# Notebook: a nanobody against a bacterial cytoplasmic protein

The target is a cytoplasmic protein from Bacteria, possibly one domain of it.

Target sequence: MHNKTYLEKVNRCGCFHCLEIFSPDEIFEWIDNEDTALCPYCGIDSVIGESDVLHITEEFLKGMRKRWFSLE

Starting nanobody, the first parent sequence: QVQLVESGGGLVQPGGSLRLSCAASGFTLSPNAINWYRQVPGQGLEWVTSINSYGRTKYADSVKGRFTVSRDNPKSTVSLQMNSLKPEDTGVYYCMAAVIEHRLEYHWGQGTQVTVSS

Here is the predicted structure of the unmutated complex.
Amino acid sequence: MHNKTYLEKVNRCGCFHCLEIFSPDEIFEWIDNEDTALCPYCGIDSVIGESDVLHITEEFLKGMRKRWFSLE
Amino acid sequence: QVQLVESGGGLVQPGGSLRLSCAASGFTLSPNAINWYRQVPGQGLEWVTSINSYGRTKYADSVKGRFTVSRDNPKSTVSLQMNSLKPEDTGVYYCMAAVIEHRLEYHWGQGTQVTVSS
């Protein structure tokens, strides 16, 4: 997963559990010595950051949700 | 020791309402969030809604505007108010608590059946 140093530098984050897309500034809980963000909406450790090579869309997040959680 | 118990399920006509409860006990630390899921017949498990420890909520598109999740901190419960129910809302509804103990731990309830039928 993306750690705090990385996520604080991205423009957007996405949660591949609840599908919320949000600013890294909204993240207020971290675990694993700041290696893992918790989603500020659903509380799950399923946060990723957007980059030039990884664009966050609802479709992308749904695909990750299906793969990681087996959720529809 | 840690336990979640759902209640309030039942049979209701389309357009009706139900209020589900998720009662939490045995937690040493307050959950980071409570999430609701449902198992709809013929489909996989579906995430429905979440509420975090500060009261922030998120809803799946399929229930947005019809369902409302809320906390009752004095009673250590989370409620799911379901209005304008449709036959496609039929399923077993589960609550899940995400809690930071030694690591992030997930605790599931046993589920409560909701049936929406004429």
């Amino acid at each position: 997963m993306h750690n705090k140093t990385y996520l604080e530098k991205v423009n957007r984050c996405g949660c591949f559990h609840c599908l919320e897309i949000f600013s890294p500034d909204e993240i207020f809980e971290w675990i694993d010595n700041e290696d893992t963000a918790l989603c500020p909406y659903c509380g799950i450790d399923s946060v990723i950051g957007e980059s030039d090579v990884l664009h966050i869309t609802e479709e992308f997040l749904k695909g990750m949700r299906k793969r990681w959680f087996s959720l529809e | 020791q840690v336990q979640l118990v759902e209640s309030g399920g039942g049979l209701v006509q389309p357009g009706g309402s139900l209020r589900l409860s998720c009662a939490a006990s045995g937690f040493t630390l307050s959950p980071n969030a409570i999430n609701w899921y449902r198992q709809v017949p013929g489909q996989g498990l579906e995430w429905v809604t979440s509420i975090n420890s500060y009261g922030r909520t998120k809803y799946a598109d399929s229930v947005k505007g019809r369902f409302t999740v809320s906390r009752d901190n004095p009673k250590s419960t989370v409620s799911l108010q379901m209005n304008s129910l449709k036959p496609e809302d039929t399923g077993v509804y589960y609550c899940m608590a995400a809690v930071i103990e030694h690591r992030l731990e997930y605790h599931w309830g046993q589920g409560t059946q909701v049936t929406v039928s004429s």

No binder described here was ever made or tested; structures and binding effects alike are computed predictions. Residues are numbered sequentially along each chain as shown.

## The CDR3 tip and the CDR2 edge

The first design combined A33->L in CDR1 with I100->V in CDR3. It came out far behind the parent sequence in the prediction, and the model settled on no pose it could trust. In the parent, A33 lightly touched the target's C42 and G43, while I100 lay against I31 and L38. Leucine may have been too large for the small space at A33, but the two changes were not separated.

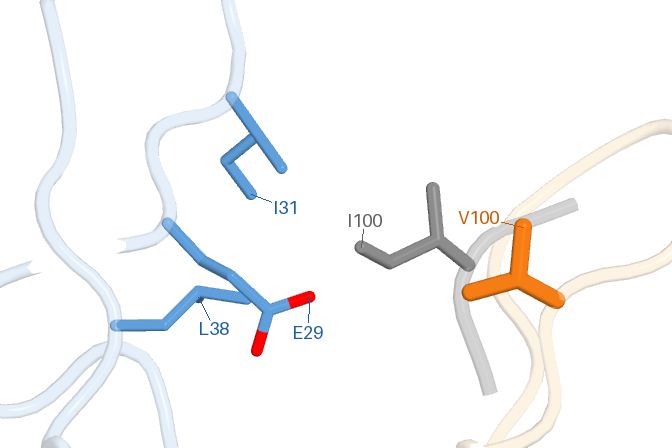
Close-up of I100->V laid onto the earlier design's pose, with target residues E29, I31 and L38 (old side chain gray, new one orange, target residues blue). Each close-up shows one of several predicted models, with close polar atoms joined by dashes; the description keeps to bonds found in a majority of the models.

The next design carried R56->I in CDR2 and Y106->F in CDR3. Computed binding went down. R56 had formed a salt bridge with the target's E26 and packed on Y41; I56 kept only the packing. F106 stayed on I44 but lost the hydrogen bond Y106 had made to D45. The missing charge pair with E26 is a likely contributor, since isoleucine is uncharged.

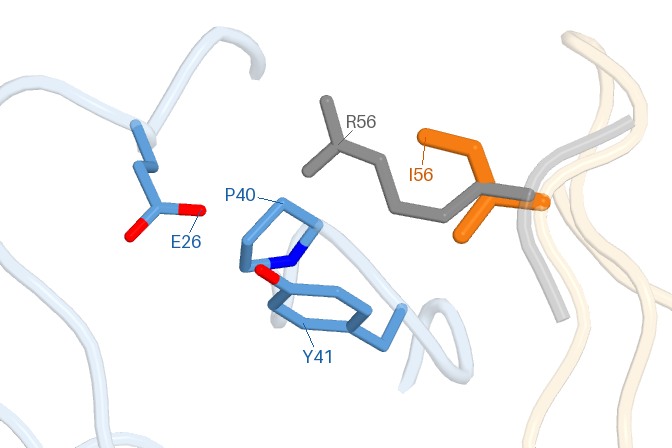
Close-up of R56->I, with target residues E26, P40 and Y41.

Two neighbors in CDR2 changed next: I51->L and N52->S. This design came out ahead, and both changes were carried forward. L51 touched the target's Y41 as lightly as I51 had. N52 had hydrogen-bonded to the backbone of P40, whereas S52 packed on Y41. Nearby, S53 gained a hydrogen bond to E29 and S50 lost one to the backbone of Y41. With contacts both won and lost, the interface does not clearly explain the gain.

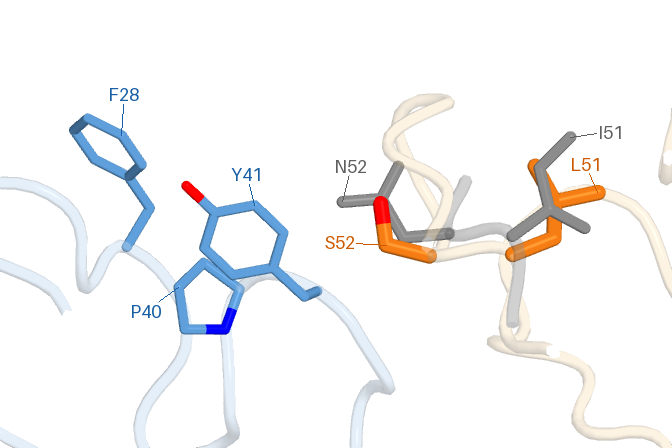
Close-up of N52->S and I51->L, with target residues F28, P40 and Y41.

R56->K and K58->H in CDR2 were then joined by L104->A in CDR3. Computed binding fell far below the parent sequence, with no dependable pose to read. The parent's R56 paired with E26 and both packed on and hydrogen-bonded to Y41; K58 paired with E20 and packed on C18; L104 covered L38, I44 and D45. Alanine offers much less hydrophobic surface than leucine, which may have hurt, though any of the three could be responsible.

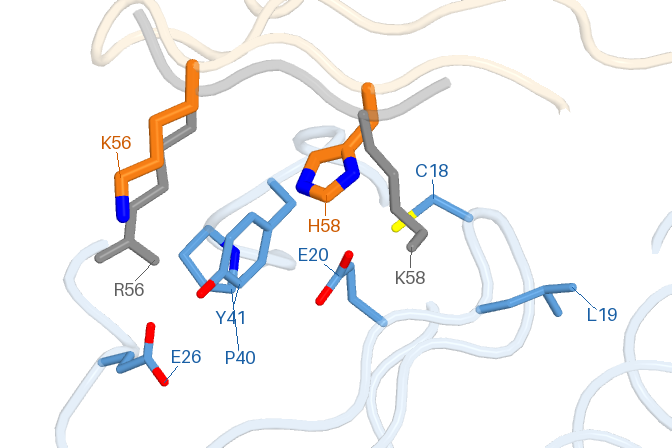
Close-up of K58->H and R56->K, with target residues C18, L19, E20, E26, P40 and Y41.

## The CDR2 floor near Y41 and C42

N32->Y in CDR1 was combined with L51->I and S52->N, which put back the starting residues at 51 and 52. The result was far behind in the prediction, again without a reliable pose. In the parent, N32 had no steady contact, L51 only grazed Y41, and S52 packed on Y41. Those modest contacts do not account for so large a drop.

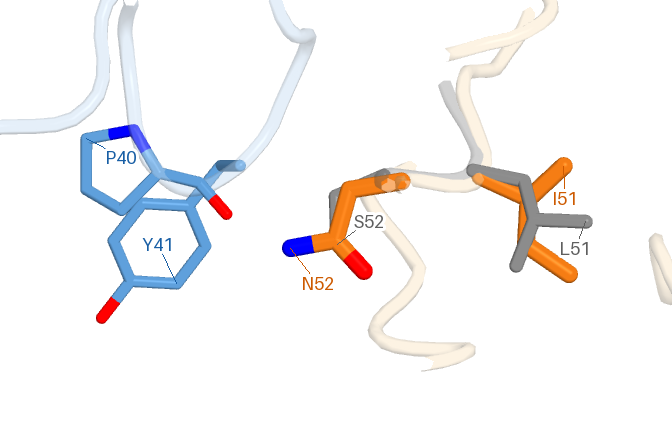
Close-up of S52->N and L51->I laid onto the earlier design's pose, with target residues P40 and Y41.

S50->Y in CDR2 and L104->W in CDR3 followed. This design, too, came out far behind, and its pose could not be trusted. S50 had packed on the target's C42, and L104 on L38, I44 and D45. Both replacements are much bulkier, so crowding is a plausible cause, at one position or both.

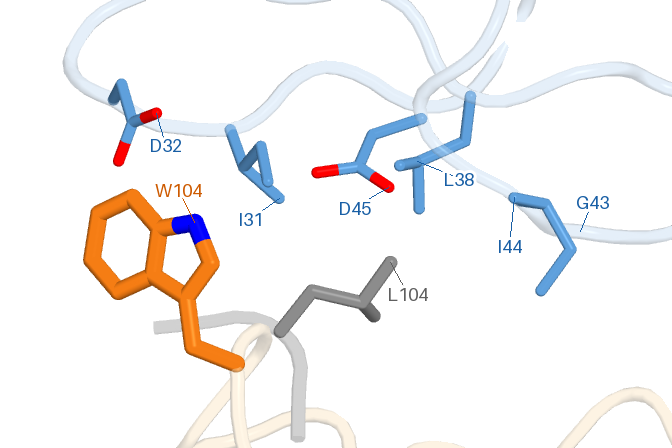
Close-up of L104->W laid onto the earlier design's pose, with target residues I31, D32, L38, G43, I44 and D45.

Three CDR2 changes came together: S50->A, Y54->R and K58->S. Computed binding went up, and all three became part of the parent sequence. A50 still packed on C42, and residue 54 moved its packing from P40 to F28. K58 gave up its salt bridge with E20, but S58 hydrogen-bonded to E20 and packed on C18, E20 and Y41. A33 gained packing on C42, while N35 lost packing on H17 and S53 its hydrogen bond to E29. The short, polar serine may simply fit this patch well; the gain belongs to the trio.

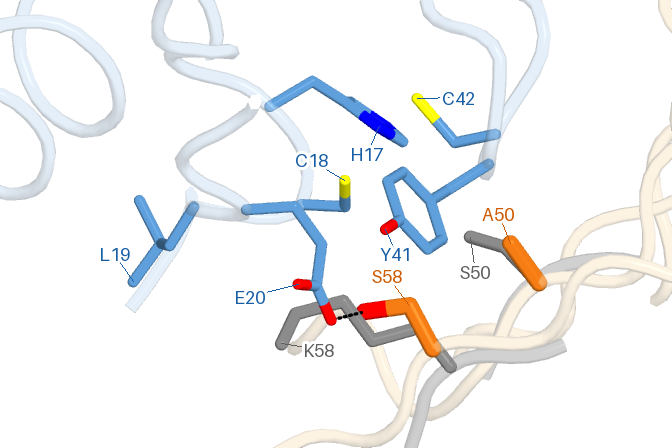
Close-up of K58->S and S50->A, with target residues H17, C18, L19, E20, Y41 and C42.

## CDR1 beside C42 and G43

N35->F in CDR1 was paired with R54->S in CDR2. The design landed far behind the parent sequence, with no believable pose. N35 had used its side chain to hydrogen-bond to the backbone of the target's C42, and R54 had packed on F28. Phenylalanine's side chain cannot form that hydrogen bond, a plausible reason for part of the loss.

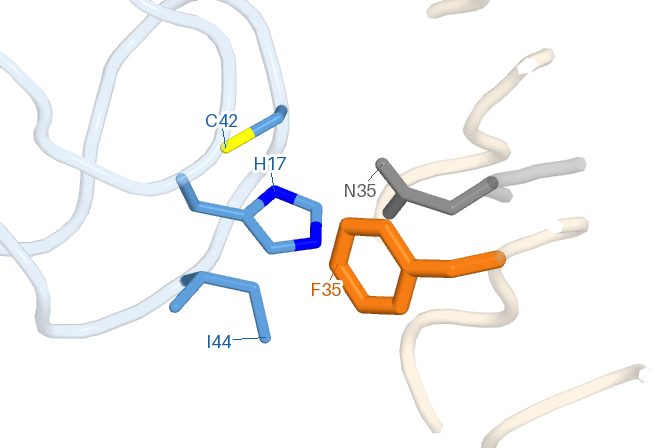
Close-up of N35->F, with target residues H17, C42 and I44.

N32->Y returned, this time with L51->I alone. The prediction showed no real difference, so the parent sequence stood. N32 had hydrogen-bonded to the backbone of G43; Y32 found no steady contact. I51 still only grazed Y41, and Y106 lost its hydrogen bond to D45. Neither lost hydrogen bond seems to have counted for much here.

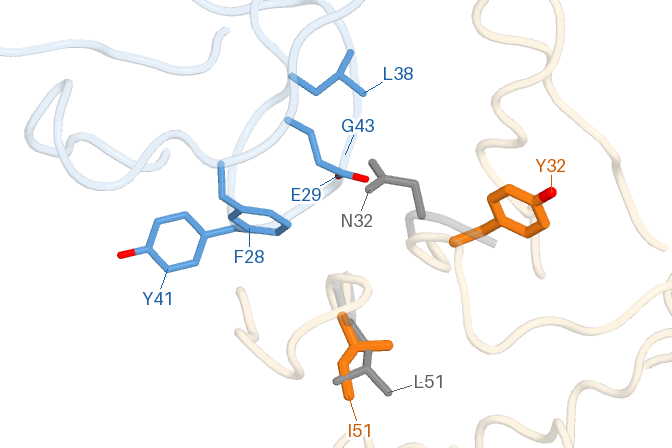
Close-up of N32->Y and L51->I, with target residues F28, E29, L38, Y41 and G43.

The same two positions then took N32->S and L51->M. Again computed binding hardly moved, and neither change was kept. S32 lost the hydrogen bond to G43, and M51 made the same light contact with Y41. A33 also lost its packing on C42, and L104 its packing on I44. Position 32 looks tolerant in this setting, perhaps because its single polar contact contributes little.

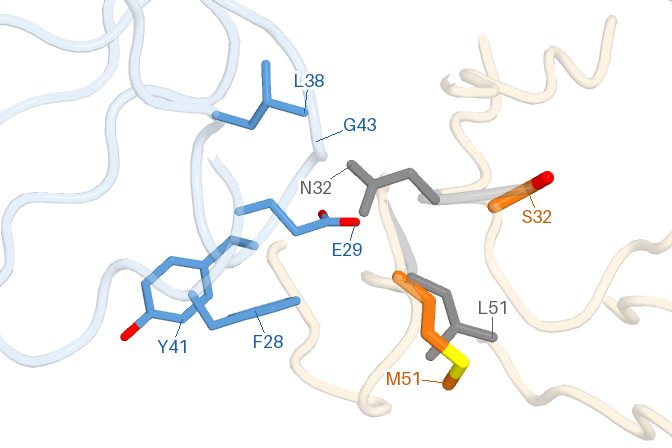
Close-up of N32->S and L51->M, with target residues F28, E29, L38, Y41 and G43.

## CDR2 and CDR3 around Y41 and I44

S52->Y was combined with A98->G and L104->I in CDR3. The design came out far behind. Y52 packed on the target's F28, P40, Y41 and G43 and hydrogen-bonded to E29, but the hydrogen bonds S52 had made to P40 and Y41 were gone. G98 lost A98's light touch on G43 and I44, and R56 lost its hydrogen bond to Y41. I104 only brushed I31, L38 and G43, where L104 had packed firmly on L38, I44 and D45. That weaker hydrophobic contact may have outweighed the gains at Y52.

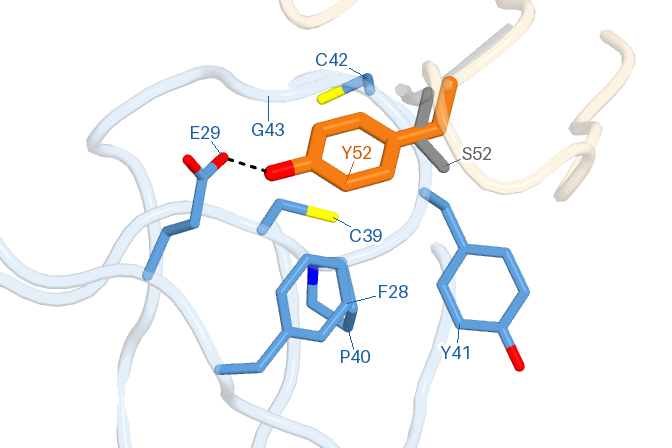
Close-up of S52->Y, with target residues F28, E29, C39, P40, Y41, C42 and G43.

S52->L and L104->Y came next, and computed binding again went far down. L52 packed widely, on F28, P40, Y41, C42 and G43, but lost both of S52's hydrogen bonds. Y104 packed on I31, L38 and D45 and hydrogen-bonded to the backbone of G43, yet no longer covered I44. Elsewhere, R56 and S58 exchanged some contacts for others, Y106 reached F69, and A33 left C42. Swapping a purely hydrophobic side chain for a partly polar one near I44 may have hurt, but the contacts alone do not explain the size of the drop.

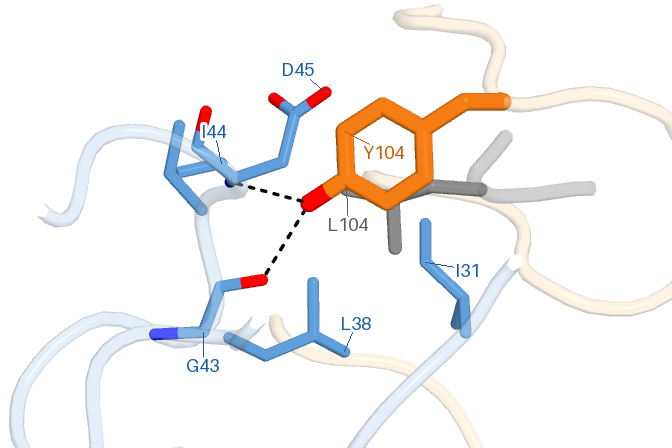
Close-up of L104->Y, with target residues I31, L38, G43, I44 and D45.

N35->Y was then tried with Y106->Q. The outcome was far behind the parent sequence, without a pose worth interpreting. At stake were N35's hydrogen bond to the backbone of C42 and Y106's packing on I44 and hydrogen bond to D45. Glutamine has no aromatic ring to lay against I44, which may be part of the reason.

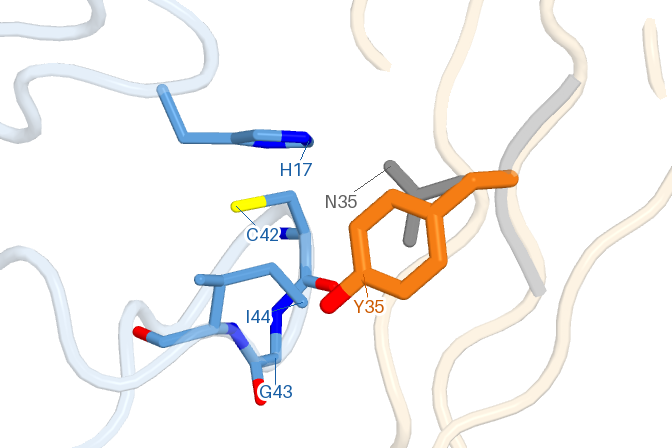
Close-up of N35->Y laid onto the earlier design's pose, with target residues H17, C42, G43 and I44.

Two CDR3 changes, A98->Y and Y106->H, made up the following design. It came out behind in the prediction. Y98 packed on I44, but H106 made no steady contact, losing both I44 and D45. L104 lost its packing on L38 and I44, and A33 its packing on C42. The larger residue at 98 may have disturbed its neighbors, so one new contact replaced several.

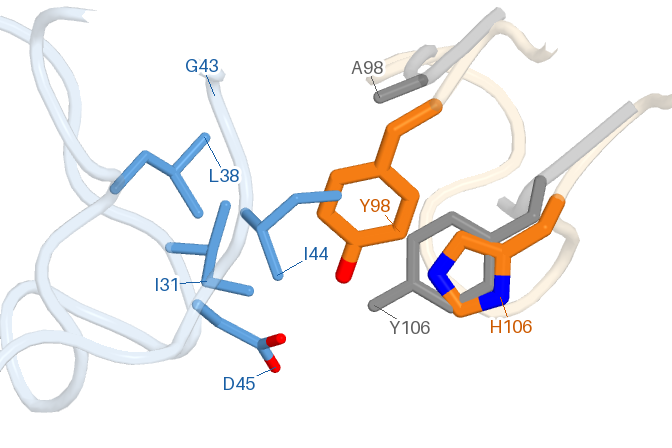
Close-up of A98->Y and Y106->H, with target residues I31, L38, G43, I44 and D45.

L51->F and Y106->F were tested together, and the prediction put the design level with the parent sequence, which stayed in place. F51 touched Y41 lightly, as L51 had. F106 kept its packing on I44 without the hydrogen bond to D45. The aromatic ring may therefore matter more at 106 than the hydroxyl does.

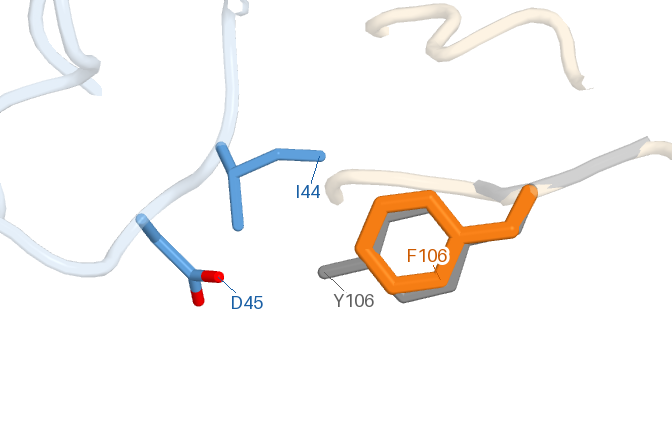
Close-up of Y106->F, with target residues I44 and D45.

L51->H accompanied Y106->W. This design came out ahead, and both changes were carried forward. H51 made only the familiar light contact with Y41. W106 lost the hydrogen bond to D45 but packed on both I44 and F69. Tryptophan's larger aromatic surface probably helped, although H51 was never tested apart from it.

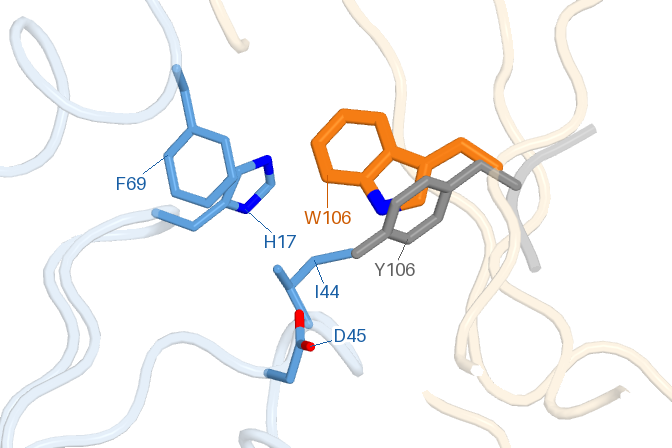
Close-up of Y106->W, with target residues H17, I44, D45 and F69.

S52->W and S58->H in CDR2 joined I100->N in CDR3. Computed binding went down. W52 packed on F28, E29, L38, P40 and G43 but lost S52's hydrogen bonds and its contact with Y41. H58 kept S58's contacts and added a hydrogen bond to the backbone of C18. N100 only grazed I31, whereas I100 had packed on E29, I31 and L38. N32 and R56 also lost contacts, with G43 and P40. A polar asparagine suits the hydrophobic I31 and L38 poorly, a likely part of the loss.

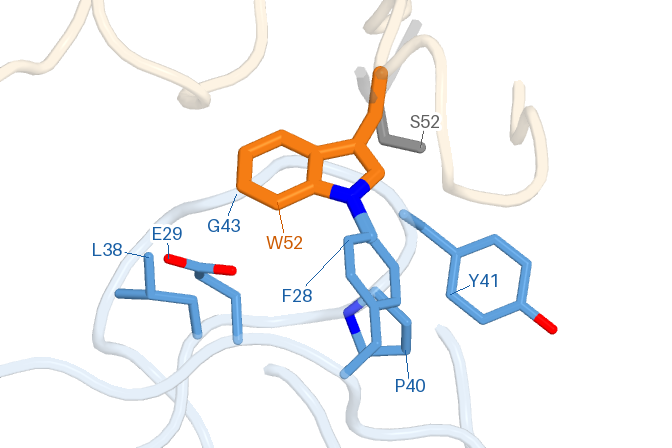
Close-up of S52->W, with target residues F28, E29, L38, P40, Y41 and G43.

## N35 and L104 against C42 and I44

N35->S was paired with L104->Y. The design fell far behind, and no trustworthy pose emerged. Serine is polar like asparagine but shorter, so it may not have reached the backbone of C42; the change at L104, which had packed on L38, I44 and D45, could equally be to blame.

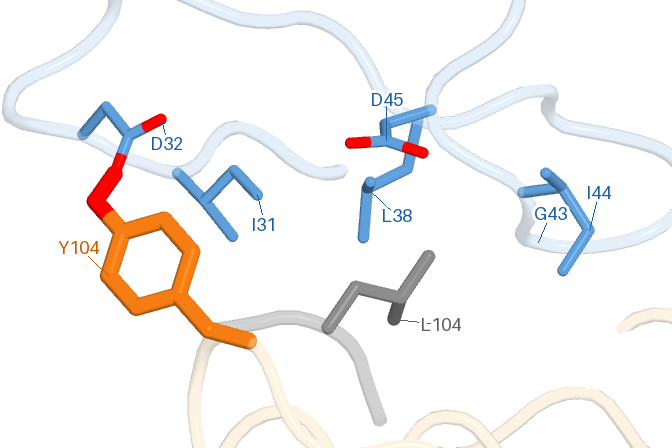
Close-up of L104->Y, with target residues I31, D32, L38, G43, I44 and D45.

N35->Y came back with L104->R. Once more the prediction was far behind, with no usable pose. The same two anchors were altered: N35's hydrogen bond to C42 and L104's packing. A charged arginine is a poor match for hydrophobic L38 and I44, which may explain some of the loss.

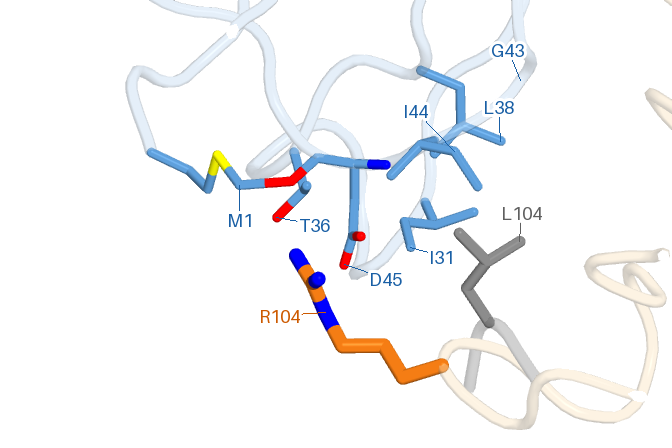
Close-up of L104->R laid onto the earlier design's pose, with target residues M1, I31, T36, L38, G43, I44 and D45.

The best design overall was therefore the one that introduced H51 and W106, on top of A50, S52, R54 and S58. Its computed binding was far ahead of the starting design's, and its predicted interface was confident.

Best design: QVQLVESGGGLVQPGGSLRLSCAASGFTLSPNAINWYRQVPGQGLEWVTAHSSRGRTSYADSVKGRFTVSRDNPKSTVSLQMNSLKPEDTGVYYCMAAVIEHRLEWHWGQGTQVTVSS

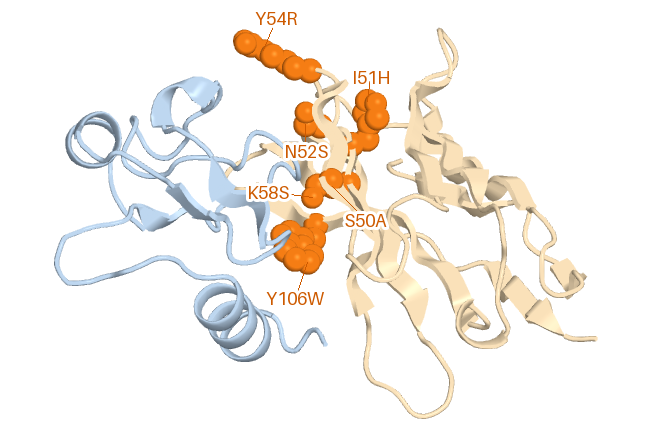
The whole final complex, target pale blue and binder pale orange, with side chains that differ from the start as orange spheres.

## What this target wants from a binder

The predictions favor hydrophobic side chains in CDR3: I100 against the target's I31 and L38, and L104 against L38, I44 and D45. Every replacement at these two positions came out behind, though always alongside other changes. At 106 they favor an aromatic ring over I44, with tryptophan also covering F69; glutamine and histidine appeared only in losing designs.

In CDR1, N35 is best kept for its hydrogen bond to the backbone of C42, since phenylalanine, tyrosine and serine all accompanied large losses. A33 and A50 suggest keeping side chains small near C42. In CDR2, S52 looks preferable to larger residues, even those that packed more widely, and R56 suits the acidic E26. S58 can serve E20 without a full charge. These lessons remain tentative, because no change was tested alone.

Positions 32 and 51 seem forgiving. Y37, L45 and W47, which meet H17, C18, L71 and E72, were never varied, so keeping them is merely the cautious choice. The binder's D61 sits near the target's E58, a like-charge pairing that was never tested; adding more negative charge there would be hard to justify.